# Design review: a minibinder for a Bacillus sigma 54-interacting transcriptional regulator

The target is a sigma 54-interacting transcriptional regulator from Bacillus, possibly a single domain of it. The site is an exposed strand flanked by helices and loops.

Target sequence: MAKQFTKNDQPVLITGEIGTGKSRFAQEMAHSFAAQASMKYIYCPIVDEVTLQEAFTHAANHVLYLDEVSAFSIPMQHQVIRFLEDSPATKIIASSSLSLEAMSVSSSFLPELFYRLNVLHIP

Starting binder, 69 residues: MDYELELLETREEGDIYLAEFRLGEDYFFEAAIKDDKLLGFTSEDIDDFSREELREIAERIVEEYKKNQ

Modelled complex:
Amino acid sequence: MAKQFTKNDQPVLITGEIGTGKSRFAQEMAHSFAAQASMKYIYCPIVDEVTLQEAFTHAANHVLYLDEVSAFSIPMQHQVIRFLEDSPATKIIASSSLSLEAMSVSSSFLPELFYRLNVLHIP
Amino acid sequence: MDYELELLETREEGDIYLAEFRLGEDYFFEAAIKDDKLLGFTSEDIDDFSREELREIAERIVEEYKKNQ
């Protein structure tokens, strides 16, 4: 079923609390999309603006798995938006245990980034 | 996670370092590092790990890399 959800280039957004049983399903989905490219895992809470830019610079030939994307500061969220615009062929899989929609309402997460990531949503 | 994480080697590739780590006996990770910061990592066995395990691996890679500098 996972292989029926997206074309190669569409972002995937995976949401749900850690430990709800969805993390293995979400990972299986991510791996299915990365079958022909190496998946690079990025744990967003330990990444800063400079590090994120460097990771994007070296993203060629990878599927990027951005785990807990809600942890990015507003400037870093803008970096993701720019990357999505500049490198549309690079597959991005993002996850969040926090509600990005709720964070958008409270201005902690950019509505534009939420909209761009929420192409294929796995609740 | 009880498995031991060990830095095996580091090589320069362009303006970053690629550091190879072993977890336990059979799992290998290649971490991309610049200025002592983890840019991300790959592994052929990445889908053998839960999301929680991958987070722990990421944190431990940073710790182990810094211990060896």
């Amino acid at each position: 079923m996972a292989k029926q959800f997206t074309k190669n280039d569409q972002p995937v957004l995976i949401t749900g609390e850690i430990g709800t049983g969805k993390s293995r399903f979400a990972q299986e989905m991510a791996h299915s999309f990365a079958a022909q490219a190496s998946m690079k895992y990025i744990y967003c809470p330990i990444v800063d603006e400079v590090t994120l830019q460097e990771a994007f610079t070296h993203a060629a030939n990878h599927v990027l798995y951005l785990d807990e994307v809600s942890a990015f500061s507003i400037p870093m969220q803008h970096q993701v938006i720019r990357f999505l615009e500049d490198s549309p062929a690079t597959k991005i899989i993002a996850s969040s245990s926090l509600s990005l929609e709720a964070m958008s309402v409270s201005s902690s997460f950019l509505p534009e980034l939420f909209y761009r990531l929420n192409v294929l949503h796995i609740p | 996670m009880d498995y031991e994480l060990e830095l095996l080697e580091t090589r320069e590739e362009g303006d970053i370092y690629l550091a190879e780590f072993r977890l336990g006996e059979d799992y290998f990770f290649e971490a991309a590092i610049k200025d002592d910061k983890l840019l991300g990592f790959t592994s052929e066995d990445i889908d053998d790990f839960s999301r929680e395990e991958l987070r722990e691996i990421a944190e431990r890679i940073v710790e182990e890399y810094k211990k060896n500098q």

The target strand presents Met39, Lys40, Tyr41 and Tyr43. To one side lie the target's Asp48 and a helix bearing Thr51, Glu54, Ala55 and His58; to the other lie its Ile18, Ser23, Asp67 and Glu68. The binder pairs its fourth strand with the target strand and lays its helix toward Asp67 and Glu68.

All structures and binding effects here come from computation, not measurement. Each round changes binder residues in the template, the best design so far.

## Round 1

The Glu20Leu + Lys37Tyr + Thr42Ile + Asp47Val variant is compared with the template, and its predicted binding is far worse. It cannot be placed reliably, so its contacts are unknown. Losing the salt bridge from binder Lys37 to target Asp48 may contribute, but no change is isolated. The starting design remains the template.

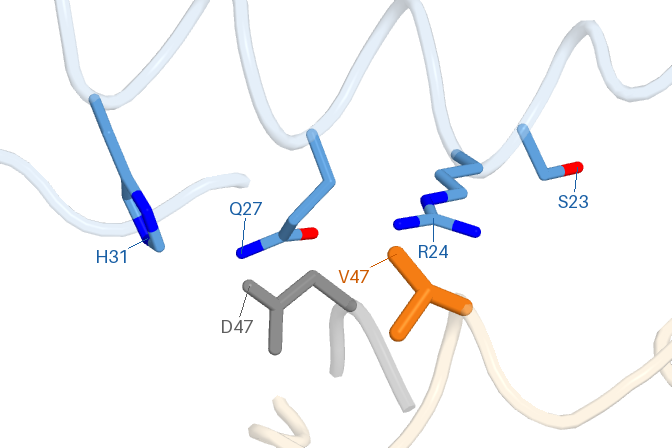
Asp47Val near target Arg24, Gln27 and His31, with the old side chain gray, the new one orange and target residues blue. Dashes in these pictures mark polar contacts in a single prediction; a bond that most other predictions lack is treated as absent in the text.

## Round 2

Thr10Ser + Glu20Leu + Leu39Phe + Phe41Tyr is dropped, as it is predicted to bind far worse. No dependable complex emerges. In the template, binder Leu39 rests against the target helix and Phe41 against target Tyr41, so added bulk at either position may disturb the strand pairing.

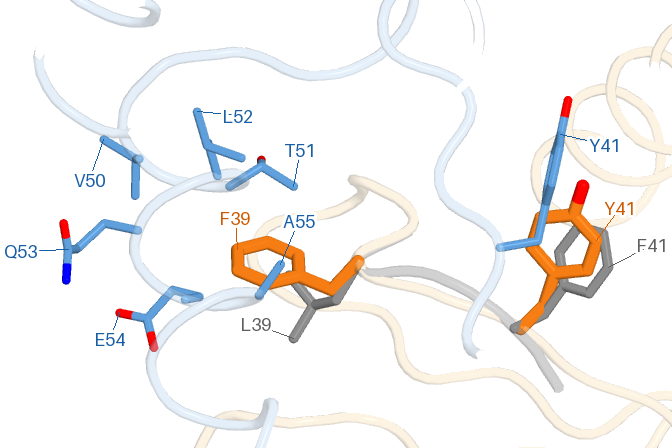
Leu39Phe + Phe41Tyr, overlaid on the template's pose, near target Tyr41, Thr51, Glu54 and Ala55.

## Round 3

As a result of Asp15Leu + Ile46Leu + Glu52Ser, predicted affinity falls sharply. The binding geometry becomes uncertain. Leucine cannot reproduce binder Asp15's hydrogen bond to target His58, and the other changes replace residues touching target Met39 and Ile18. Any of these could matter.

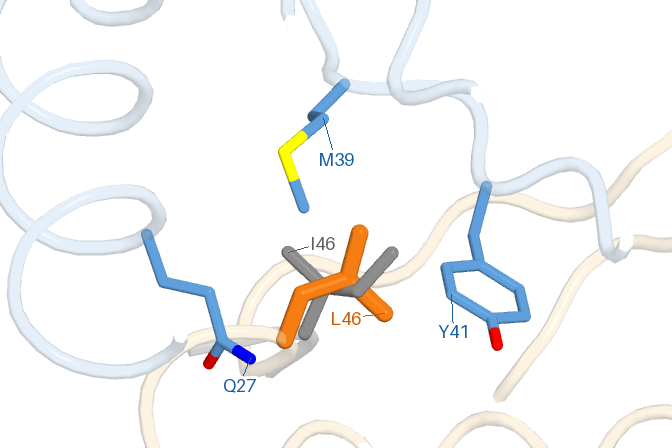
Ile46Leu beside target Gln27, Met39 and Tyr41.

## Round 4

In predicted binding, Leu38Val + Arg51Phe is a step backward from the template. Binder position 38 stays peripheral. Phe51 lies against target Ser23, Ala26, Gln27 and Tyr65, but gives up arginine's salt bridges to Asp67 and Glu68. The broader packing apparently does not repay the lost charge pairing.

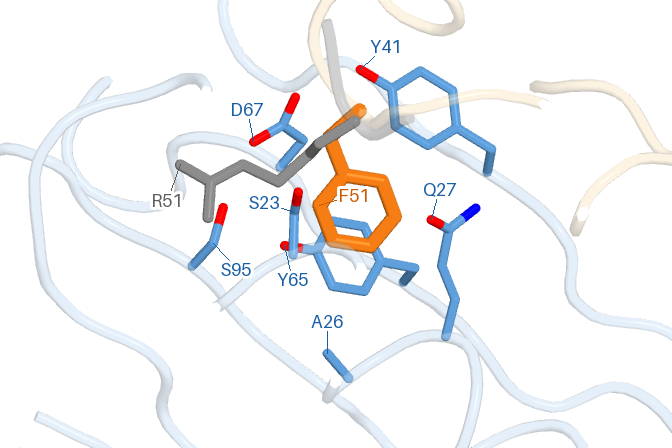
Arg51Phe among target Ser23, Gln27, Tyr65 and Asp67.

## Round 5

The Ile16Tyr + Gly40Phe + Glu59Tyr mutant shows enhanced binding in the prediction and becomes the template. Where binder Gly40 only grazes the target, Phe40 reaches its Lys40, Ala55, His58 and Ala59, bridging strand and helix. Binder Tyr16 keeps the contact with target His58, while Tyr59 retains target Tyr43 and adds Ile46. Filling the space left by glycine is a plausible source of the gain, although the tyrosines may share the credit.

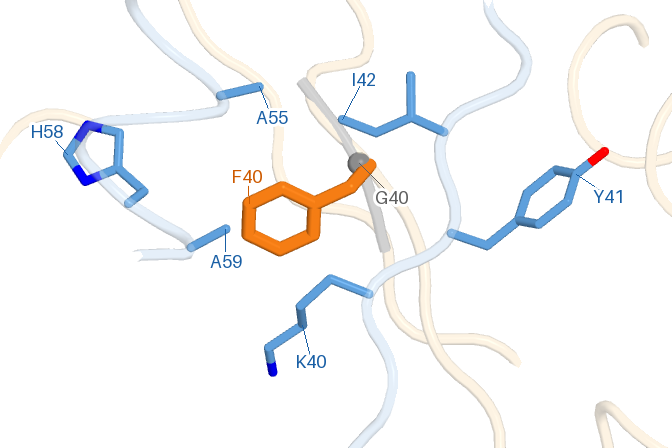
Gly40Phe with target Lys40, Ala55, His58 and Ala59.

## Round 6

Set against the template, Leu38Ala + Phe40His + Phe41Leu + Ala58Ser is predicted to bind far worse. Its position on the target is unresolved. Both central binder phenylalanines go at once, one for a more polar ring and one for an aliphatic chain, which probably weakens packing around the target strand.

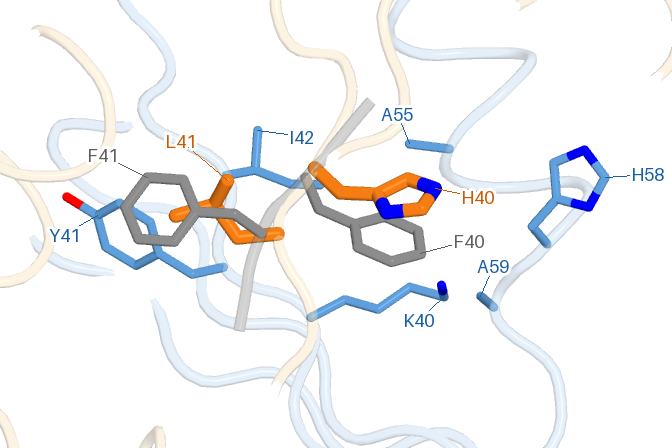
Phe40His + Phe41Leu near target Lys40, Tyr41, Ala55 and His58.

## Round 7

Phe40Leu + Phe41Val + Arg51Ile is set aside, with weaker modelled binding. Binder Leu40 touches target Lys40 and His58 but no longer Ala55 or Ala59. Val41 keeps the backbone hydrogen bond to target Tyr41 while losing the side-chain packing. Ile51 trades the salt bridges for contacts that include target Tyr41 and Tyr65. Preserving the strand pairing does not seem to be enough.

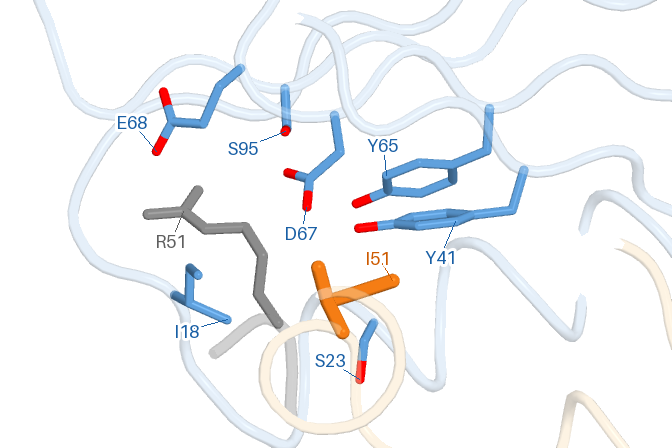
Arg51Ile among target Ile18, Tyr41, Tyr65, Asp67 and Glu68.

## Round 8

With Leu39Tyr + Arg51Ile + Ala58Leu, computed affinity decreases steeply. There is no trustworthy structure to explain it. The binder loses a positive charge facing target Asp67 and Glu68 and must accommodate larger side chains at positions 39 and 58, both possible costs.

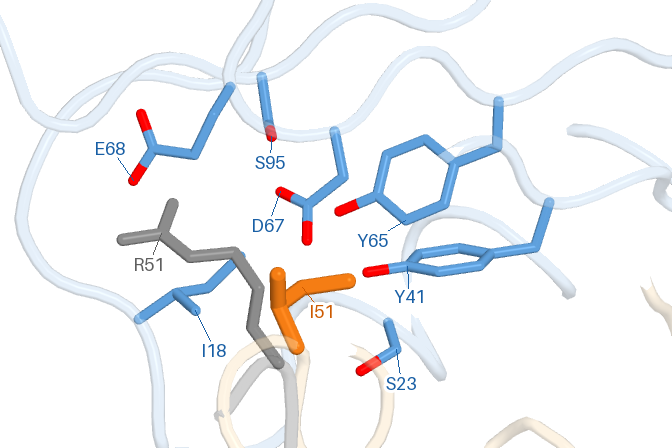
Arg51Ile, overlaid on the template's pose, near target Ser23, Asp67 and Glu68.

## Round 9

For predicted binding, Glu20Asp + Asp48Glu is an improvement over the template, and both changes carry forward. Each alters length while keeping charge. Neither new residue holds a steady target contact, and the old binder Asp48 only brushes target Arg24. Binder Leu39 regains a contact with target Thr51, but the contacts do not really explain the gain.

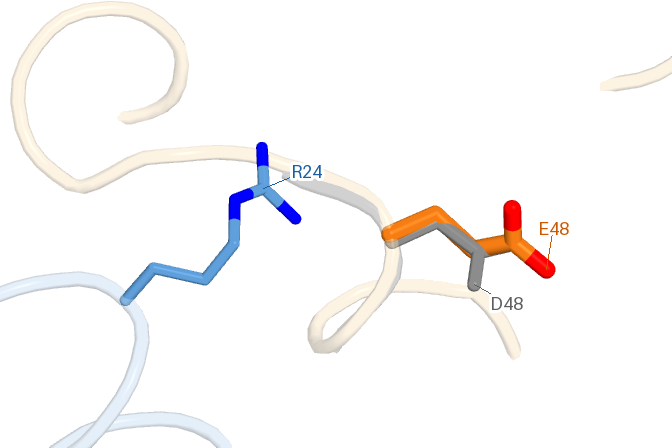
Asp48Glu near target Arg24, with the old binder overlaid on the new pose.

## Round 10

In the Lys37Arg + Leu39Ile mutant, expected binding is greatly diminished. Binder Arg37 keeps the salt bridge to target Asp48, but Ile39 loses target Thr51. Binder Thr42 also exchanges its hydrogen bond to the target Met39 backbone for contact with Lys40. Isoleucine's branching near the backbone may fit poorly, though these differences are modest for so large a loss.

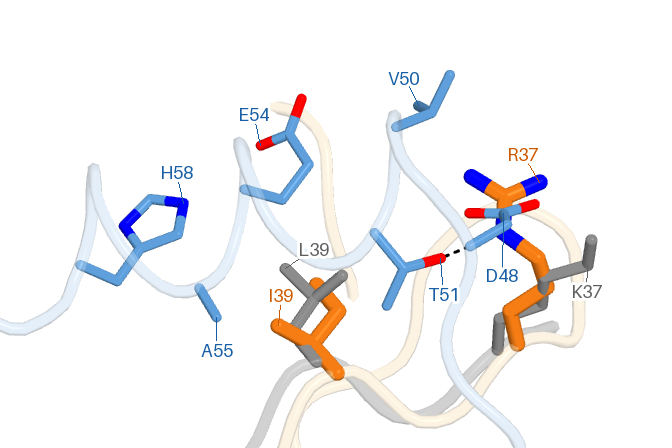
Lys37Arg + Leu39Ile beside target Asp48, Thr51, Glu54 and Ala55.

## Round 11

Phe40Gln + Phe49Met is weighed against the template, and its computed binding is far worse. Binder Gln40 retains only target Lys40, leaving Ala55, His58 and Ala59. A new backbone hydrogen bond from binder Met49 to target Ser23 does not rescue the variant. The likely cost is replacing a broad nonpolar ring with a flexible amide.

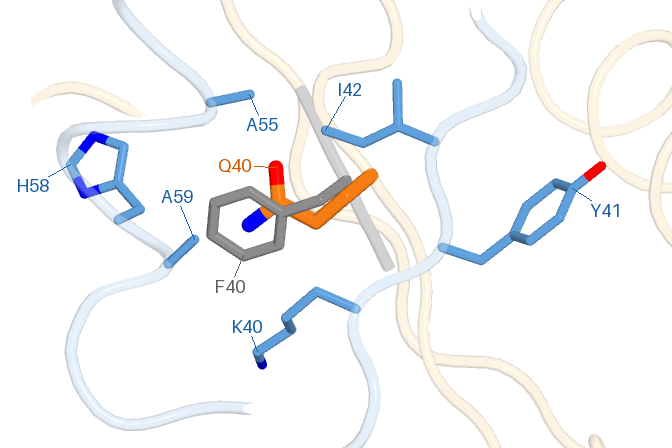
Phe40Gln with target Lys40, Ala55, His58 and Ala59.

## Round 12

Phe40Met + Phe49Asn + Arg51Leu + Arg55Asn is discarded, being predicted to bind much more weakly. No reliable arrangement is found. The binder loses its ring at position 40 and both arginines near target Asp67 and Glu68, so both flanks of the interface may suffer.

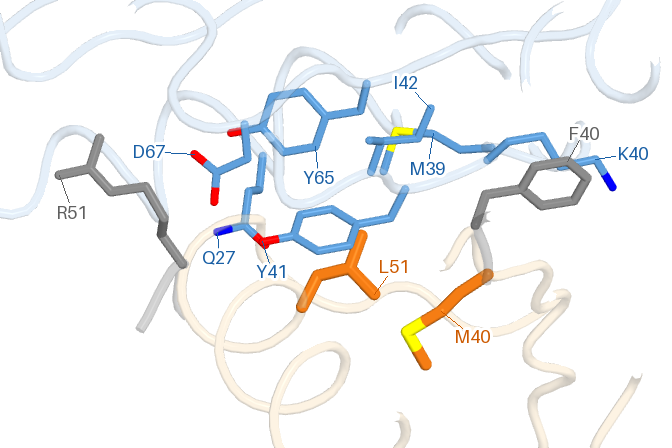
Phe40Met + Arg51Leu, overlaid on the template's pose, near target Lys40, Tyr41, Tyr65 and Asp67.

## Round 13

Following Lys37Tyr + Thr42Val + Glu48Asp + Ala58Glu, modelled affinity drops heavily. Binder Tyr37 loses the salt bridge to target Asp48, and Val42 lacks the hydroxyl that bonds to the target Met39 backbone. Val42 instead touches target Ser38 and Lys40, and Glu58 reaches target Ile46. Elsewhere, binder Phe40, Leu54 and Arg55 lose target Ala55, Tyr41 and Asp67 respectively, suggesting a widely loosened fit.

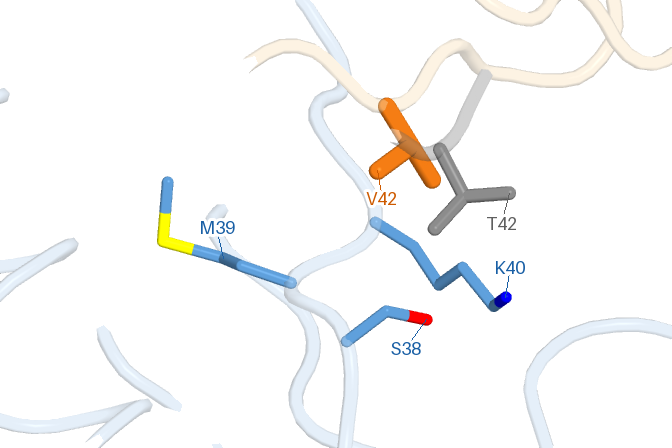
Thr42Val beside target Ser38, Met39 and Lys40.

## Round 14

In terms of predicted binding, Ile46Met + Glu52Ala + Arg55His + Ala58Ser improves on the template and replaces it. Binder Met46 keeps target Met39 and adds Tyr41, Ser58 settles against target Tyr43, and Ala52 largely withdraws from target Ile18.

Binder His55 gives up arginine's salt bridges but hydrogen-bonds to target Asp67 and lies against Ile18 and Tyr43. Binder Arg51 pairs with target Asp67 and Glu68 and gains a hydrogen bond to Ser95. One arginine may therefore suffice here, though no single change can be credited.

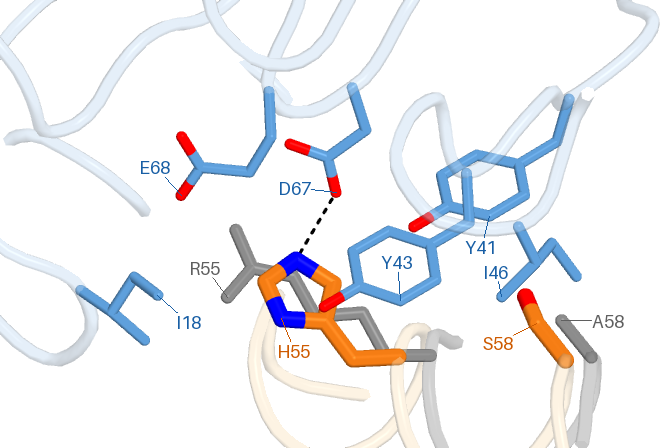
Arg55His + Ala58Ser among target Ile18, Tyr43, Asp67 and Glu68.

## Round 15

The Asp15Glu + Leu39Asn mutant has greatly diminished predicted binding. Binder Glu15 loses the hydrogen bond to target His58, and Asn39 touches target Thr51 in place of Glu54 and Ala55. A polar amide probably covers this helix face less well than leucine, even though binder Tyr16 gains a hydrogen bond to the target Glu54 backbone.

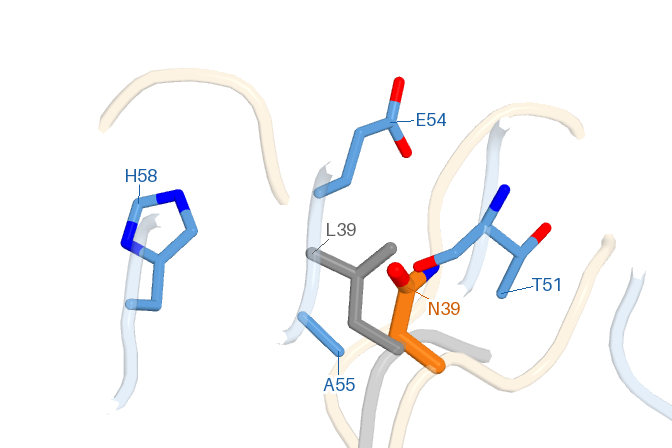
Leu39Asn near target Thr51, Glu54, Ala55 and His58.

## Round 16

Compared with the template, Lys34Ser + Lys37Glu + Arg51Met is expected to bind worse. Binder Ser34 replaces a salt bridge to target Glu54 with a hydrogen bond, and Glu37 loses the pairing with target Asp48. Met51 touches target Ser23 and Tyr65 but cannot pair with Asp67 or Glu68. Each change removes positive charge facing an acidic residue, the likely common cause.

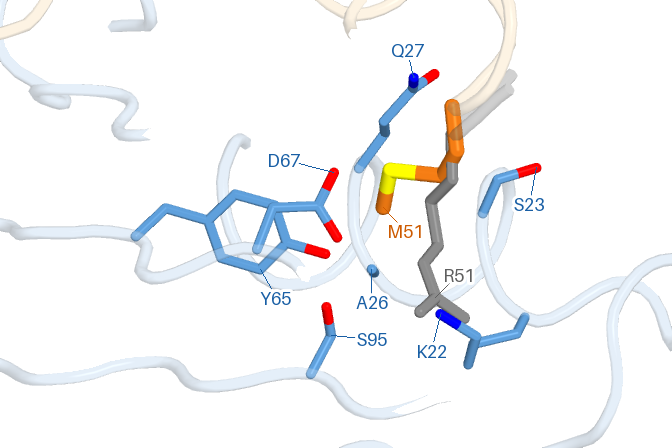
Arg51Met among target Ser23, Tyr65, Asp67 and Ser95.

## Round 17

Leu39Trp + Asp47Ser + Ala52Ile + Tyr59Val is dropped, with far weaker computed binding. Binder Trp39 spreads across target Thr51, Glu54, Ala55 and His58, but may crowd its neighbours: binder Asp15 and Lys34 lose their bonds to target His58 and Glu54. Val59 loses target Tyr43 and Ile46. New contacts from Ser47 to target Arg24, and from Ile52 to target Ile18 and Gly19, do not compensate.

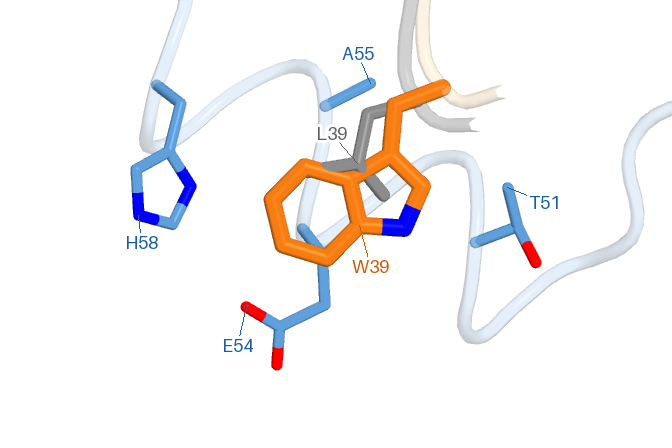
Leu39Trp beside target Thr51, Glu54, Ala55 and His58.

## Round 18

As a result of Asp15Glu + Ser50Leu + Arg51Leu, predicted affinity decreases greatly. Binder Glu15 touches target His58 without the hydrogen bond, Leu50 makes no lasting contact, and Leu51 forfeits the bonds to target Asp67, Glu68 and Ser95. The binder shifts, and its Phe41 and Leu54 stop packing against target Tyr41. The lost polar contacts may help hold its orientation.

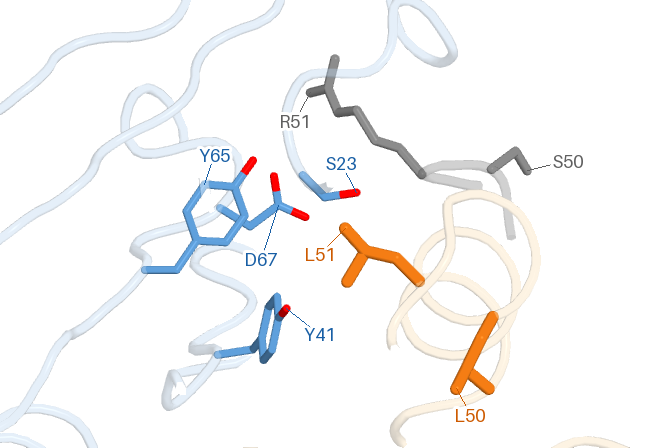
Ser50Leu + Arg51Leu near target Ser23, Tyr41, Tyr65 and Asp67, with the old binder overlaid on the new pose.

## The resulting design

The best design is the round 14 variant, which also carries the changes from rounds 5 and 9. It is predicted to bind far better than the start, with a confidently modelled interface.

Final sequence: MDYELELLETREEGDYYLADFRLGEDYFFEAAIKDDKLLFFTSEDMDEFSRAELHEISYRIVEEYKKNQ

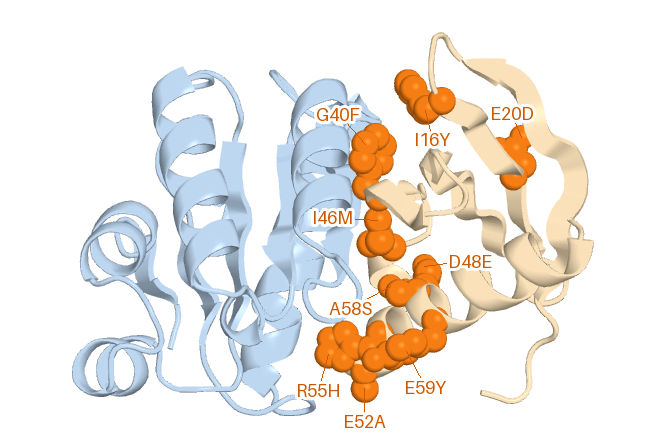
The final complex, with the target pale blue, the binder pale orange and side chains that differ from the start as orange spheres.

## What this target wants from a binder

The predictions favor a paired strand with aromatic packing on both sides. Binder Phe41 supplies a backbone hydrogen bond and ring contact to target Tyr41, while Phe40 bridges the target's strand and helix. Binder Met46, Leu54 and Tyr59 extend the nonpolar cover across target Met39, Tyr41, Tyr43 and Ile46, with Ser58 also against Tyr43.

Around this centre, they favor positive charge facing the target's acids: binder Lys34 to target Glu54, Lys37 to target Asp48, and Arg51 to target Asp67 and Glu68. With Arg51 present, binder position 55 can be a histidine that both packs and hydrogen-bonds. Binder Asp15 and Tyr16 engage target His58.

The predictions argue against replacing either central phenylalanine, putting a hydrophobic residue at binder position 51, or moving away from Leu39, where every variant with an aromatic, isoleucine or asparagine fares far worse. Extra packing is a poor guide when it costs polar contacts. Because every round combines changes, these preferences remain inferences from recurring patterns.